The target was a STAS domain-containing protein from Actinoplanes.

Target sequence: MTVPYLPLPAAENEAINVPPPSVTSSGTTALIEIGVRGRWSYELGADVSAGIRQQLVQRPSAMIIDLCELLDAEGTSLALWLATRRACTAIRPPIALALCLPARTMLDRRLRRIDPTRLPRFTTMCEARAAMTKRRKSADLTVRR

Starting minibinder: MKDIREIIKEVLDKFFRVYNTVSKAFNPSKLSSSSYDKKGEKWYKSNKPLDKKFARVLRRALRRARR

This is the structural model for those sequences.
């Protein structure tokens, strides 16, 4: 019937412009990729946090978190990414971490303000993967020299 | 006897729970961008000693798992 629609007055319909919230992971221990989609909420944040922790216990060499499909207009997810970076730094050997997110978003601005040089950020997954691969190639070149 | 991955998971679960609790208290929806950025910077700086504490706990757990 029609009464429950009142708790959703925002005229939000999952068919309009908002992807369903989800978190996915893929890759190998050399490089794990975590994708985050949908509107940011406390519930999505709990799922993302759990997924990140599941991957960190594997102690991968590198991790990329793809936020390009995340709707976080207010940048309120900030604390989770900072906590993830801190965990990656604390694990031994340290895990290389990068984010993929659109430029000029509130989240990008807040990351720049708080820690402008430490957490690598890219606007495409292609660039993020290339940066992580270049890191391995630099180590190989050292051996060949 | 616990697997080293279970020990890491337990430490990470505690680590992220503390940060999630702090970040929720910090995250009001009606703050201006400027006020939120200033609180975010203050929160981040005040948590650095906590980061060192959790890193030490994790390193100790890894050492115990190897014995």
């Amino acid at each position: 019937m029609t009464v429950p629609y009142l708790p959703l007055p925002a005229a939000e319909n999952e068919a309009i412009n908002v992807p369903p919230p989800s978190v996915t992971s893929s890759g190998t221990t050399a490089l794990i990729e975590i994708g985050v989609r949908g509107r940011w909420s406390y519930e999505l944040g709990a799922d993302v946090s759990a997924g990140i922790r599941q991957q960190l216990v594997q102690r991968p060499s590198a991790m990329i978190i793809d936020l390009c499909e995340l709707l976080d207009a207010e940048g309120t997810s900030l604390a989770l990414w900072l906590a993830t970076r801190r965990a990656c730094t604390a694990i031994r050997p340290p895990i290389a971490l990068a984010l993929c997110l659109p430029a000029r978003t509130m989240l990008d601005r807040r990351l720049r303000r708080i820690d402008p040089t430490r957490l690598p950020r890219f606007t495409t997954m292609c660039e993020a993967r290339a940066a992580m691969t270049k890191r391995r190639k630099s180590a190989d070149l050292t051996v060949r020299r | 006897m616990k697997d080293i991955r279970e020990i890491i998971k337990e430490v990470l679960d505690k680590f992220f729970r503390v940060y999630n609790t702090v970040s929720k208290a910090f995250n009001p929806s009606k703050l201006s961008s400027s006020s939120y950025d200033k609180k975010g910077e203050k929160w981040y700086k005040s948590n650095k000693p906590l980061d060192k504490k959790f890193a030490r706990v994790l390193r100790r757990a890894l050492r115990r798992a190897r014995r």

All structures and outcomes here were predicted rather than measured, and real binding may differ.

The first mutant carried F15L, N20H and N47E. Binder Phe15 had rested on target Arg86 and Ala87, binder Asn47 had grazed that arginine, and Asn20 had no steady partner. The predicted association was on par with the starting design. Leu15 kept only target Ala87, while Glu47 gained a backbone hydrogen bond to target Arg86, so losses and gains may have cancelled. The starting design remained the template, since only improvements were carried forward.

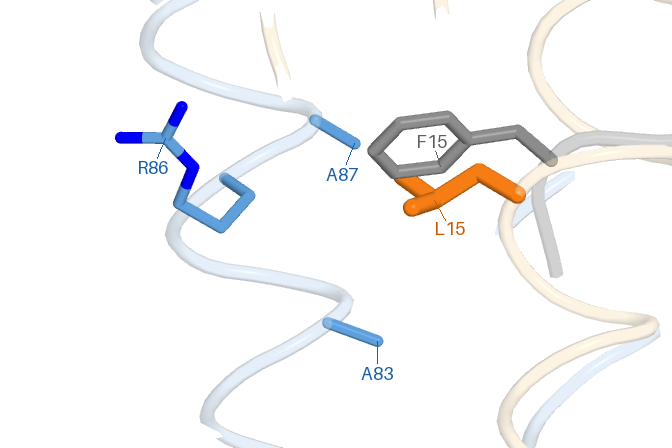
F15L beside target Ala83, Arg86 and Ala87, with the old side chain gray, the new one orange and target residues blue. Throughout, dashed lines are the polar contacts of just the one model drawn; the text counts only contacts that most of the models share.

Next came N27K, Y36R and D51S. Binder Tyr36 had leaned on target Arg110, binder Asp51 had formed a salt bridge with target Arg86, and Asn27 had no lasting contact. On this prediction, the changes weakened binding. No reliable pose emerged, perhaps because they added positive charge against an arginine-rich surface.

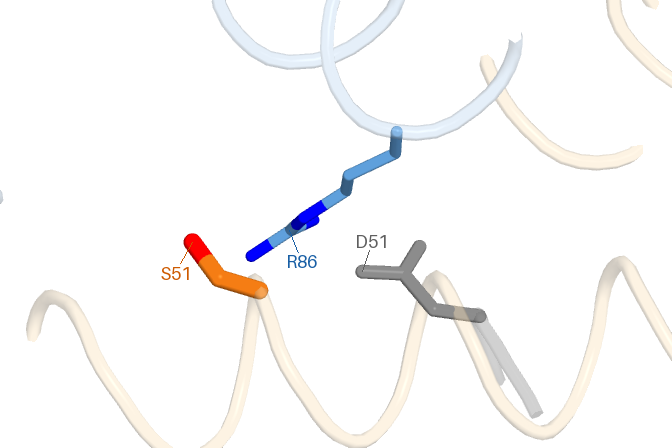
D51S near target Arg86, overlaid on the template's pose.

Y19R, K24T and K48I altered the binder's Tyr19, which had touched target Ala83 and hydrogen-bonded to Arg86, its Lys24, hydrogen-bonded to target Tyr42, and its Lys48, which had brushed target Arg86. Here the changes lowered predicted binding. The binder's placement became uncertain; possibly target Arg86 repelled the new arginine.

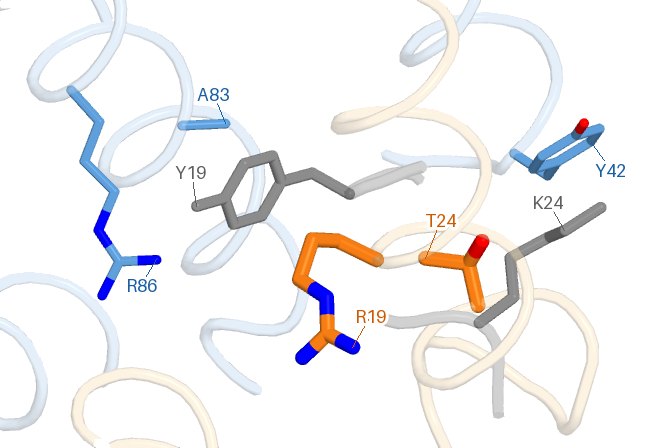
Y19R and K24T on the template's pose, with target Tyr42, Ala83 and Arg86.

Another mutant combined F16P, D37I and D51N. Binder Phe16 had nestled among target Arg53, Leu56, Leu80, Ala83, Thr84 and Ala87. Binder Asp37 had paired with target Arg109 and Arg110, and Asp51 with target Arg86. I'd call this a predicted loser for binding. It found no dependable pose, plausibly because proline disturbed the first helix while the salt bridges lost their acids.

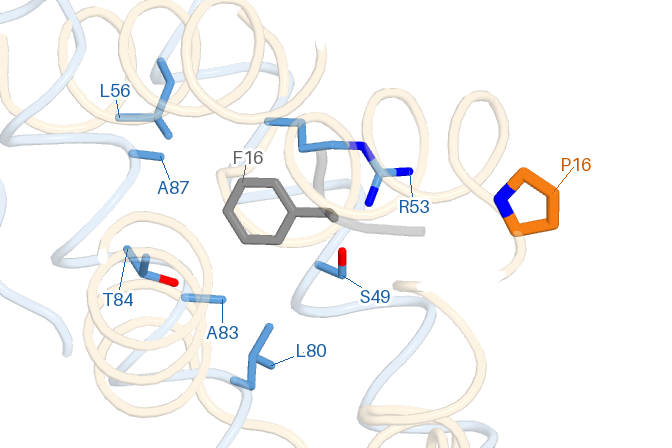
F16P on the template's pose, amid target Arg53, Leu56, Leu80 and Ala83.

F16L and Y44Q changed that same phenylalanine and binder Tyr44, which had lain against target Leu82, Arg86 and Ile114. The modelled association was disfavored relative to the template. No clear arrangement emerged; the smaller side chains probably covered less nonpolar surface.

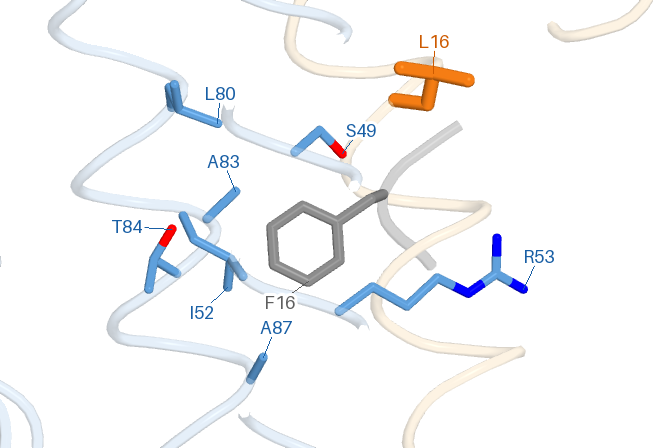
F16L among target Arg53, Leu80, Ala83 and Thr84.

E41M and W43I lay in the binder's second helix, where Glu41 had touched target Ile114 and Trp43 had no steady partner. As predicted, the pair made binding weaker. The pose was unresolved, and the old contacts offered little explanation.

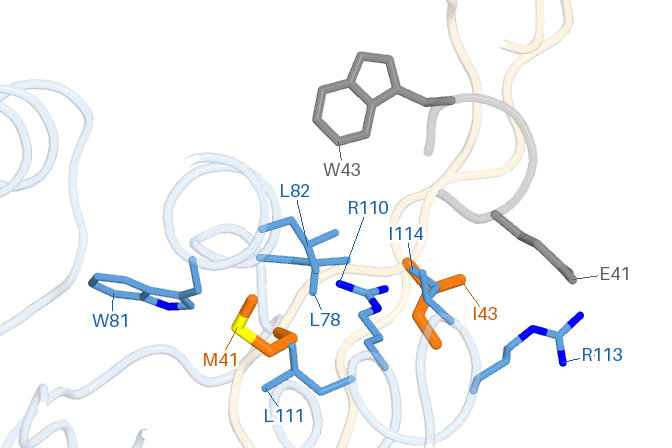
E41M and W43I on the template's pose, near target Leu78, Leu82 and Ile114.

L12Q and F16K replaced neighbors on the binder's first helix that had both pressed against target Arg53 and Leu56. Here computed binding fell. No trustworthy pose remained, likely because polar side chains were costly to bury in this largely nonpolar patch.

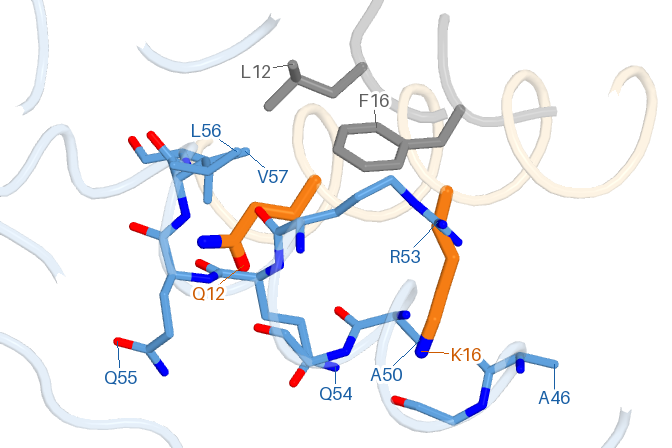
L12Q and F16K on the template's pose, near target Arg53, Leu56 and Val57.

E41Y and L58I changed binder Glu41, beside target Ile114, and third-helix Leu58, beside target Ile91. I'd call the pair a predicted winner, and it became the template. Both replacements kept those partners, and binder Pro28 reached target Glu74. Tyrosine may have suited the nonpolar Ile114 better than glutamate, though neither change was tested alone.

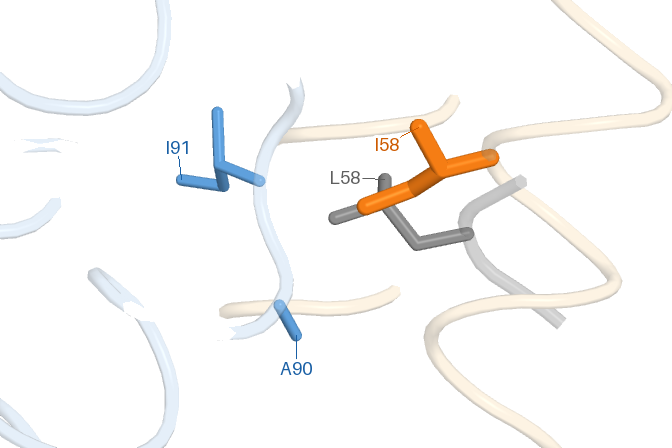
L58I beside target Ala90 and Ile91.

Y36R, Y44F and D51S followed. Binder Tyr36 had touched target Leu78 and Arg110, binder Tyr44 had met target Leu82 and Arg86, and Asp51 had held its salt bridge. The predicted association was strongly disfavored relative to the template. The binder could not be placed reliably. Phenylalanine kept the ring, so the charge changes seemed the likelier cause.

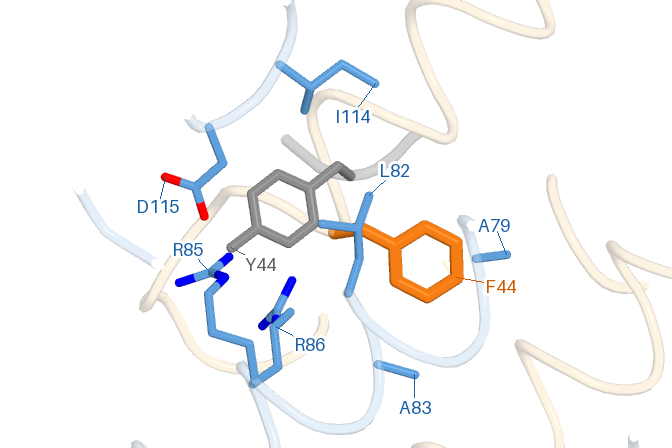
Y44F near target Leu82, Arg86 and Ile114.

F15I and S34E altered binder Phe15, which had covered target Ala83, Arg86 and Ala87, and binder Ser34, which had no regular contact. On this prediction, binding grew stronger, and both changes entered the template. Ile15 kept the same partners and Glu34 gained none, while binder Ile8, Leu12 and Ile58 picked up target Ile91, Ala87 and Arg92, respectively. Perhaps the smaller side chain let the helices settle closer.

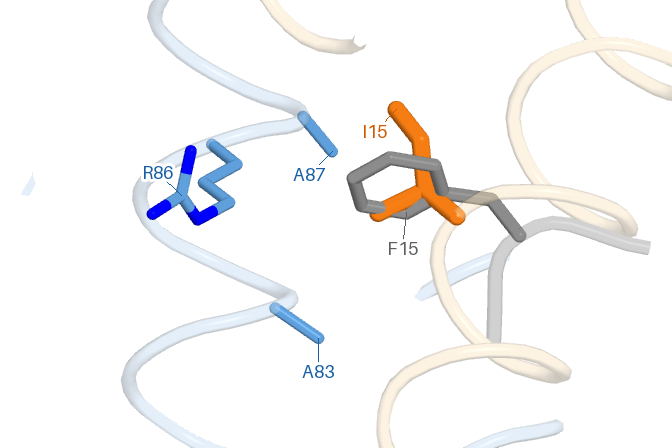
F15I against target Ala83, Arg86 and Ala87.

F16L and F54K removed the binder's Phe16, seated among target Arg53, Leu80, Ala83 and Thr84, and its Phe54, which had skimmed target Ala90. Here predicted binding dropped sharply. No convincing pose appeared. Leucine may have underfilled the site, and lysine may have unsettled the binder's own packing.

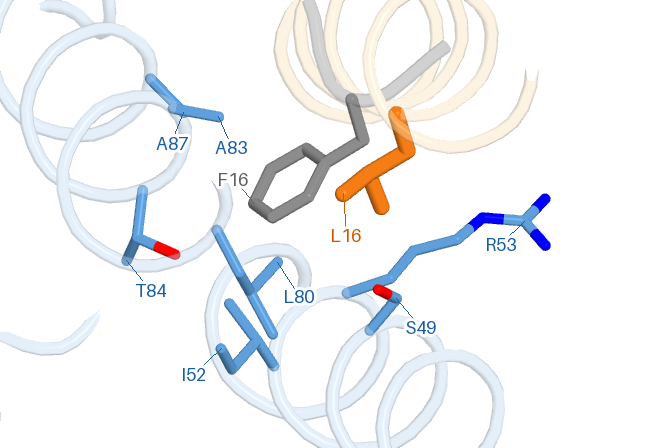
F16L with target Arg53, Leu80, Ala83 and Thr84.

L12M and D51K changed binder Leu12, lying on target Arg53, Leu56 and Ala87, and binder Asp51, paired with target Arg86. I'd call this a heavy loser for predicted binding. The pose became uncertain, plausibly because lysine turned an attraction to Arg86 into repulsion.

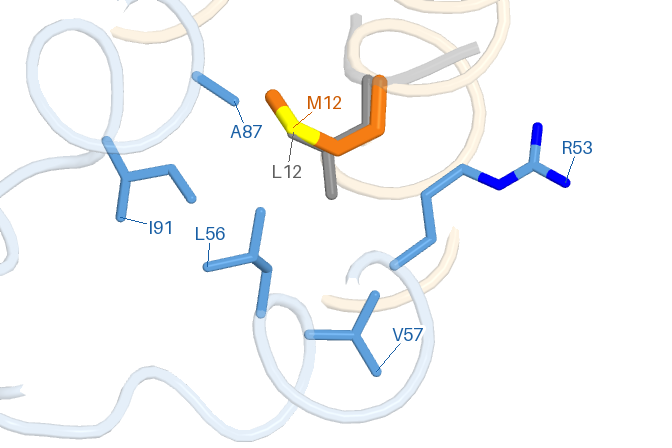
L12M near target Arg53, Leu56 and Ala87.

R5K, Y44L and S46P came together. Binder Arg5 had touched target Val57; binder Tyr44 had spanned target Leu82, Arg86, Ile114 and Pro116; and Ser46, in a binder loop, had no steady partner. The computed association was favored, making this mutant the template. Lys5 hydrogen-bonded to target Gln58, Leu44 sat on target Ala79, Leu82 and Ala83, and Pro46 met target Arg118. Position 44 thus seemed to need no ring, with leucine suiting that nonpolar stretch of helix.

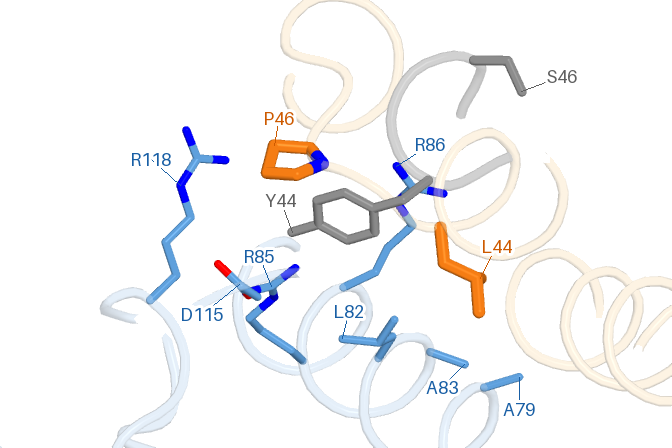
Y44L and S46P with target Ala79, Leu82, Ala83 and Arg118.

D13K, G40L and A55G replaced the binder's Asp13, salt-bridged to target Arg53, its Gly40, without a stable contact, and its Ala55, against target Arg92. On this prediction, binding became far stronger, and the template took all three changes. Lys13 lost the bridge and Gly55 only grazed the target, but Leu40 reached target Leu78 and Ala79. That new hydrophobic packing probably outweighed the losses, although G40L was never tested alone.

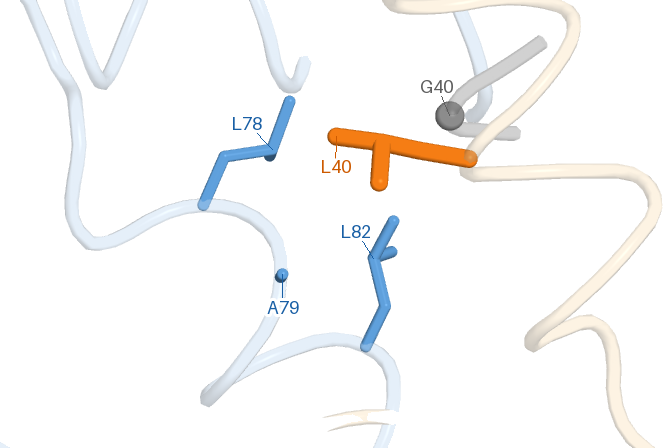
G40L beside target Leu78, Ala79 and Leu82.

L12F and Y19H altered binder Leu12, on target Arg53 and Leu56, and binder Tyr19, by then on target Ala79 and Leu80. Here the changes greatly lowered modelled binding. No pose was credible; phenylalanine may have crowded its site, or histidine may have been too polar for its neighbors.

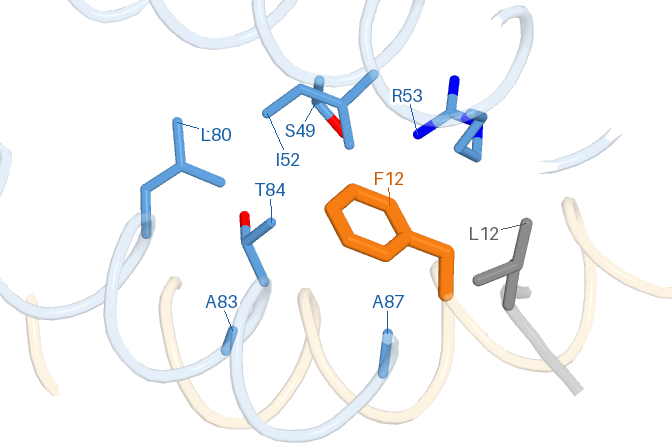
L12F with target Ile52, Arg53, Leu80 and Ala87.

I4K, K9E and K45S changed the binder's Ile4, just reaching target Arg59, its Lys9, resting on target Val57, and its Lys45, brushing target Arg86. I'd call this a predicted loser by a wide margin. Lys4 sat against the like-charged Arg59, and Glu9 scarcely met Val57. Binder Lys5 also lost target Gln58, and binder Leu12 lost target Arg53, suggesting that repulsion had shifted the first helix.

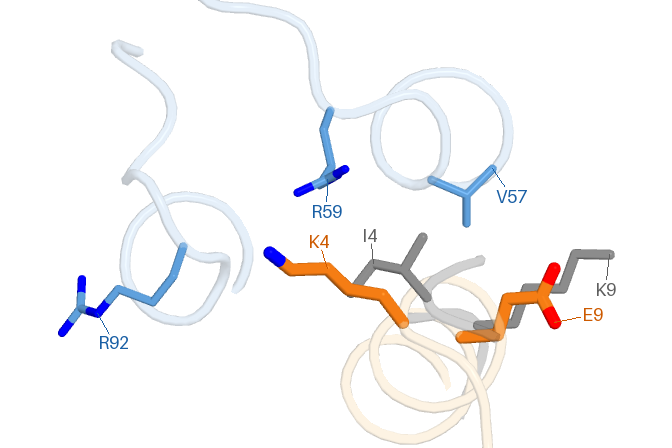
I4K and K9E near target Val57, Arg59 and Arg92.

D51S and R67E replaced binder Asp51, which had touched target Ala90 and bridged to Arg86, and binder Arg67, which had no steady partner. The predicted association was heavily disfavored relative to the template. Neither new residue held a contact, so the lost salt bridge was the likeliest cause.

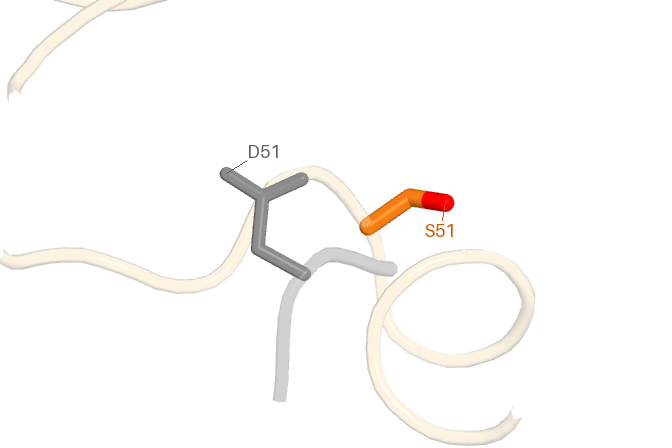
D51S, with the template laid onto the mutant's pose.

The best design, predicted to bind far better than the start, carried R5K, D13K, F15I, S34E, G40L, E41Y, Y44L, S46P, A55G and L58I.

Its sequence: MKDIKEIIKEVLKKIFRVYNTVSKAFNPSKLSSESYDKKLYKWLKPNKPLDKKFGRVIRRALRRARR

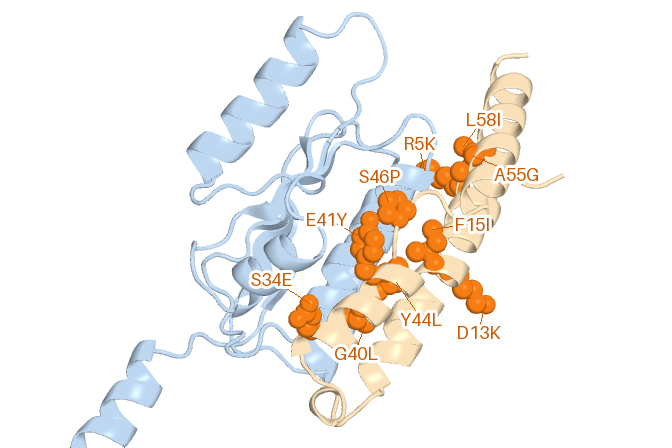
The final complex, with the target pale blue, the binder pale orange and side chains that differ from the start as orange spheres.

The predictions favored a hydrophobic binder face edged with acids. On the first helix, that meant Leu12 against target Arg53 and Leu56, Ile15 against target Arg86 and Ala87, and the aromatic Phe16 and Tyr19 around target Leu80. On the second, it meant leucines at 40 and 44 covering target Leu78, Ala79, Leu82 and Ala83, with binder Tyr41 on target Ile114. Among the binder's acids, Asp51 paired with target Arg86 and Asp37 with target Arg110 and Arg113, whereas Asp13 was expendable.

Because changes always came in groups, each preference remained an inference. Still, every mutant that replaced binder Leu12, Phe16, Tyr19 or Asp51 fared worse. The predictions favored keeping those residues and avoiding new positive charge beside the target's arginines, as at binder positions 4, 36 and 51.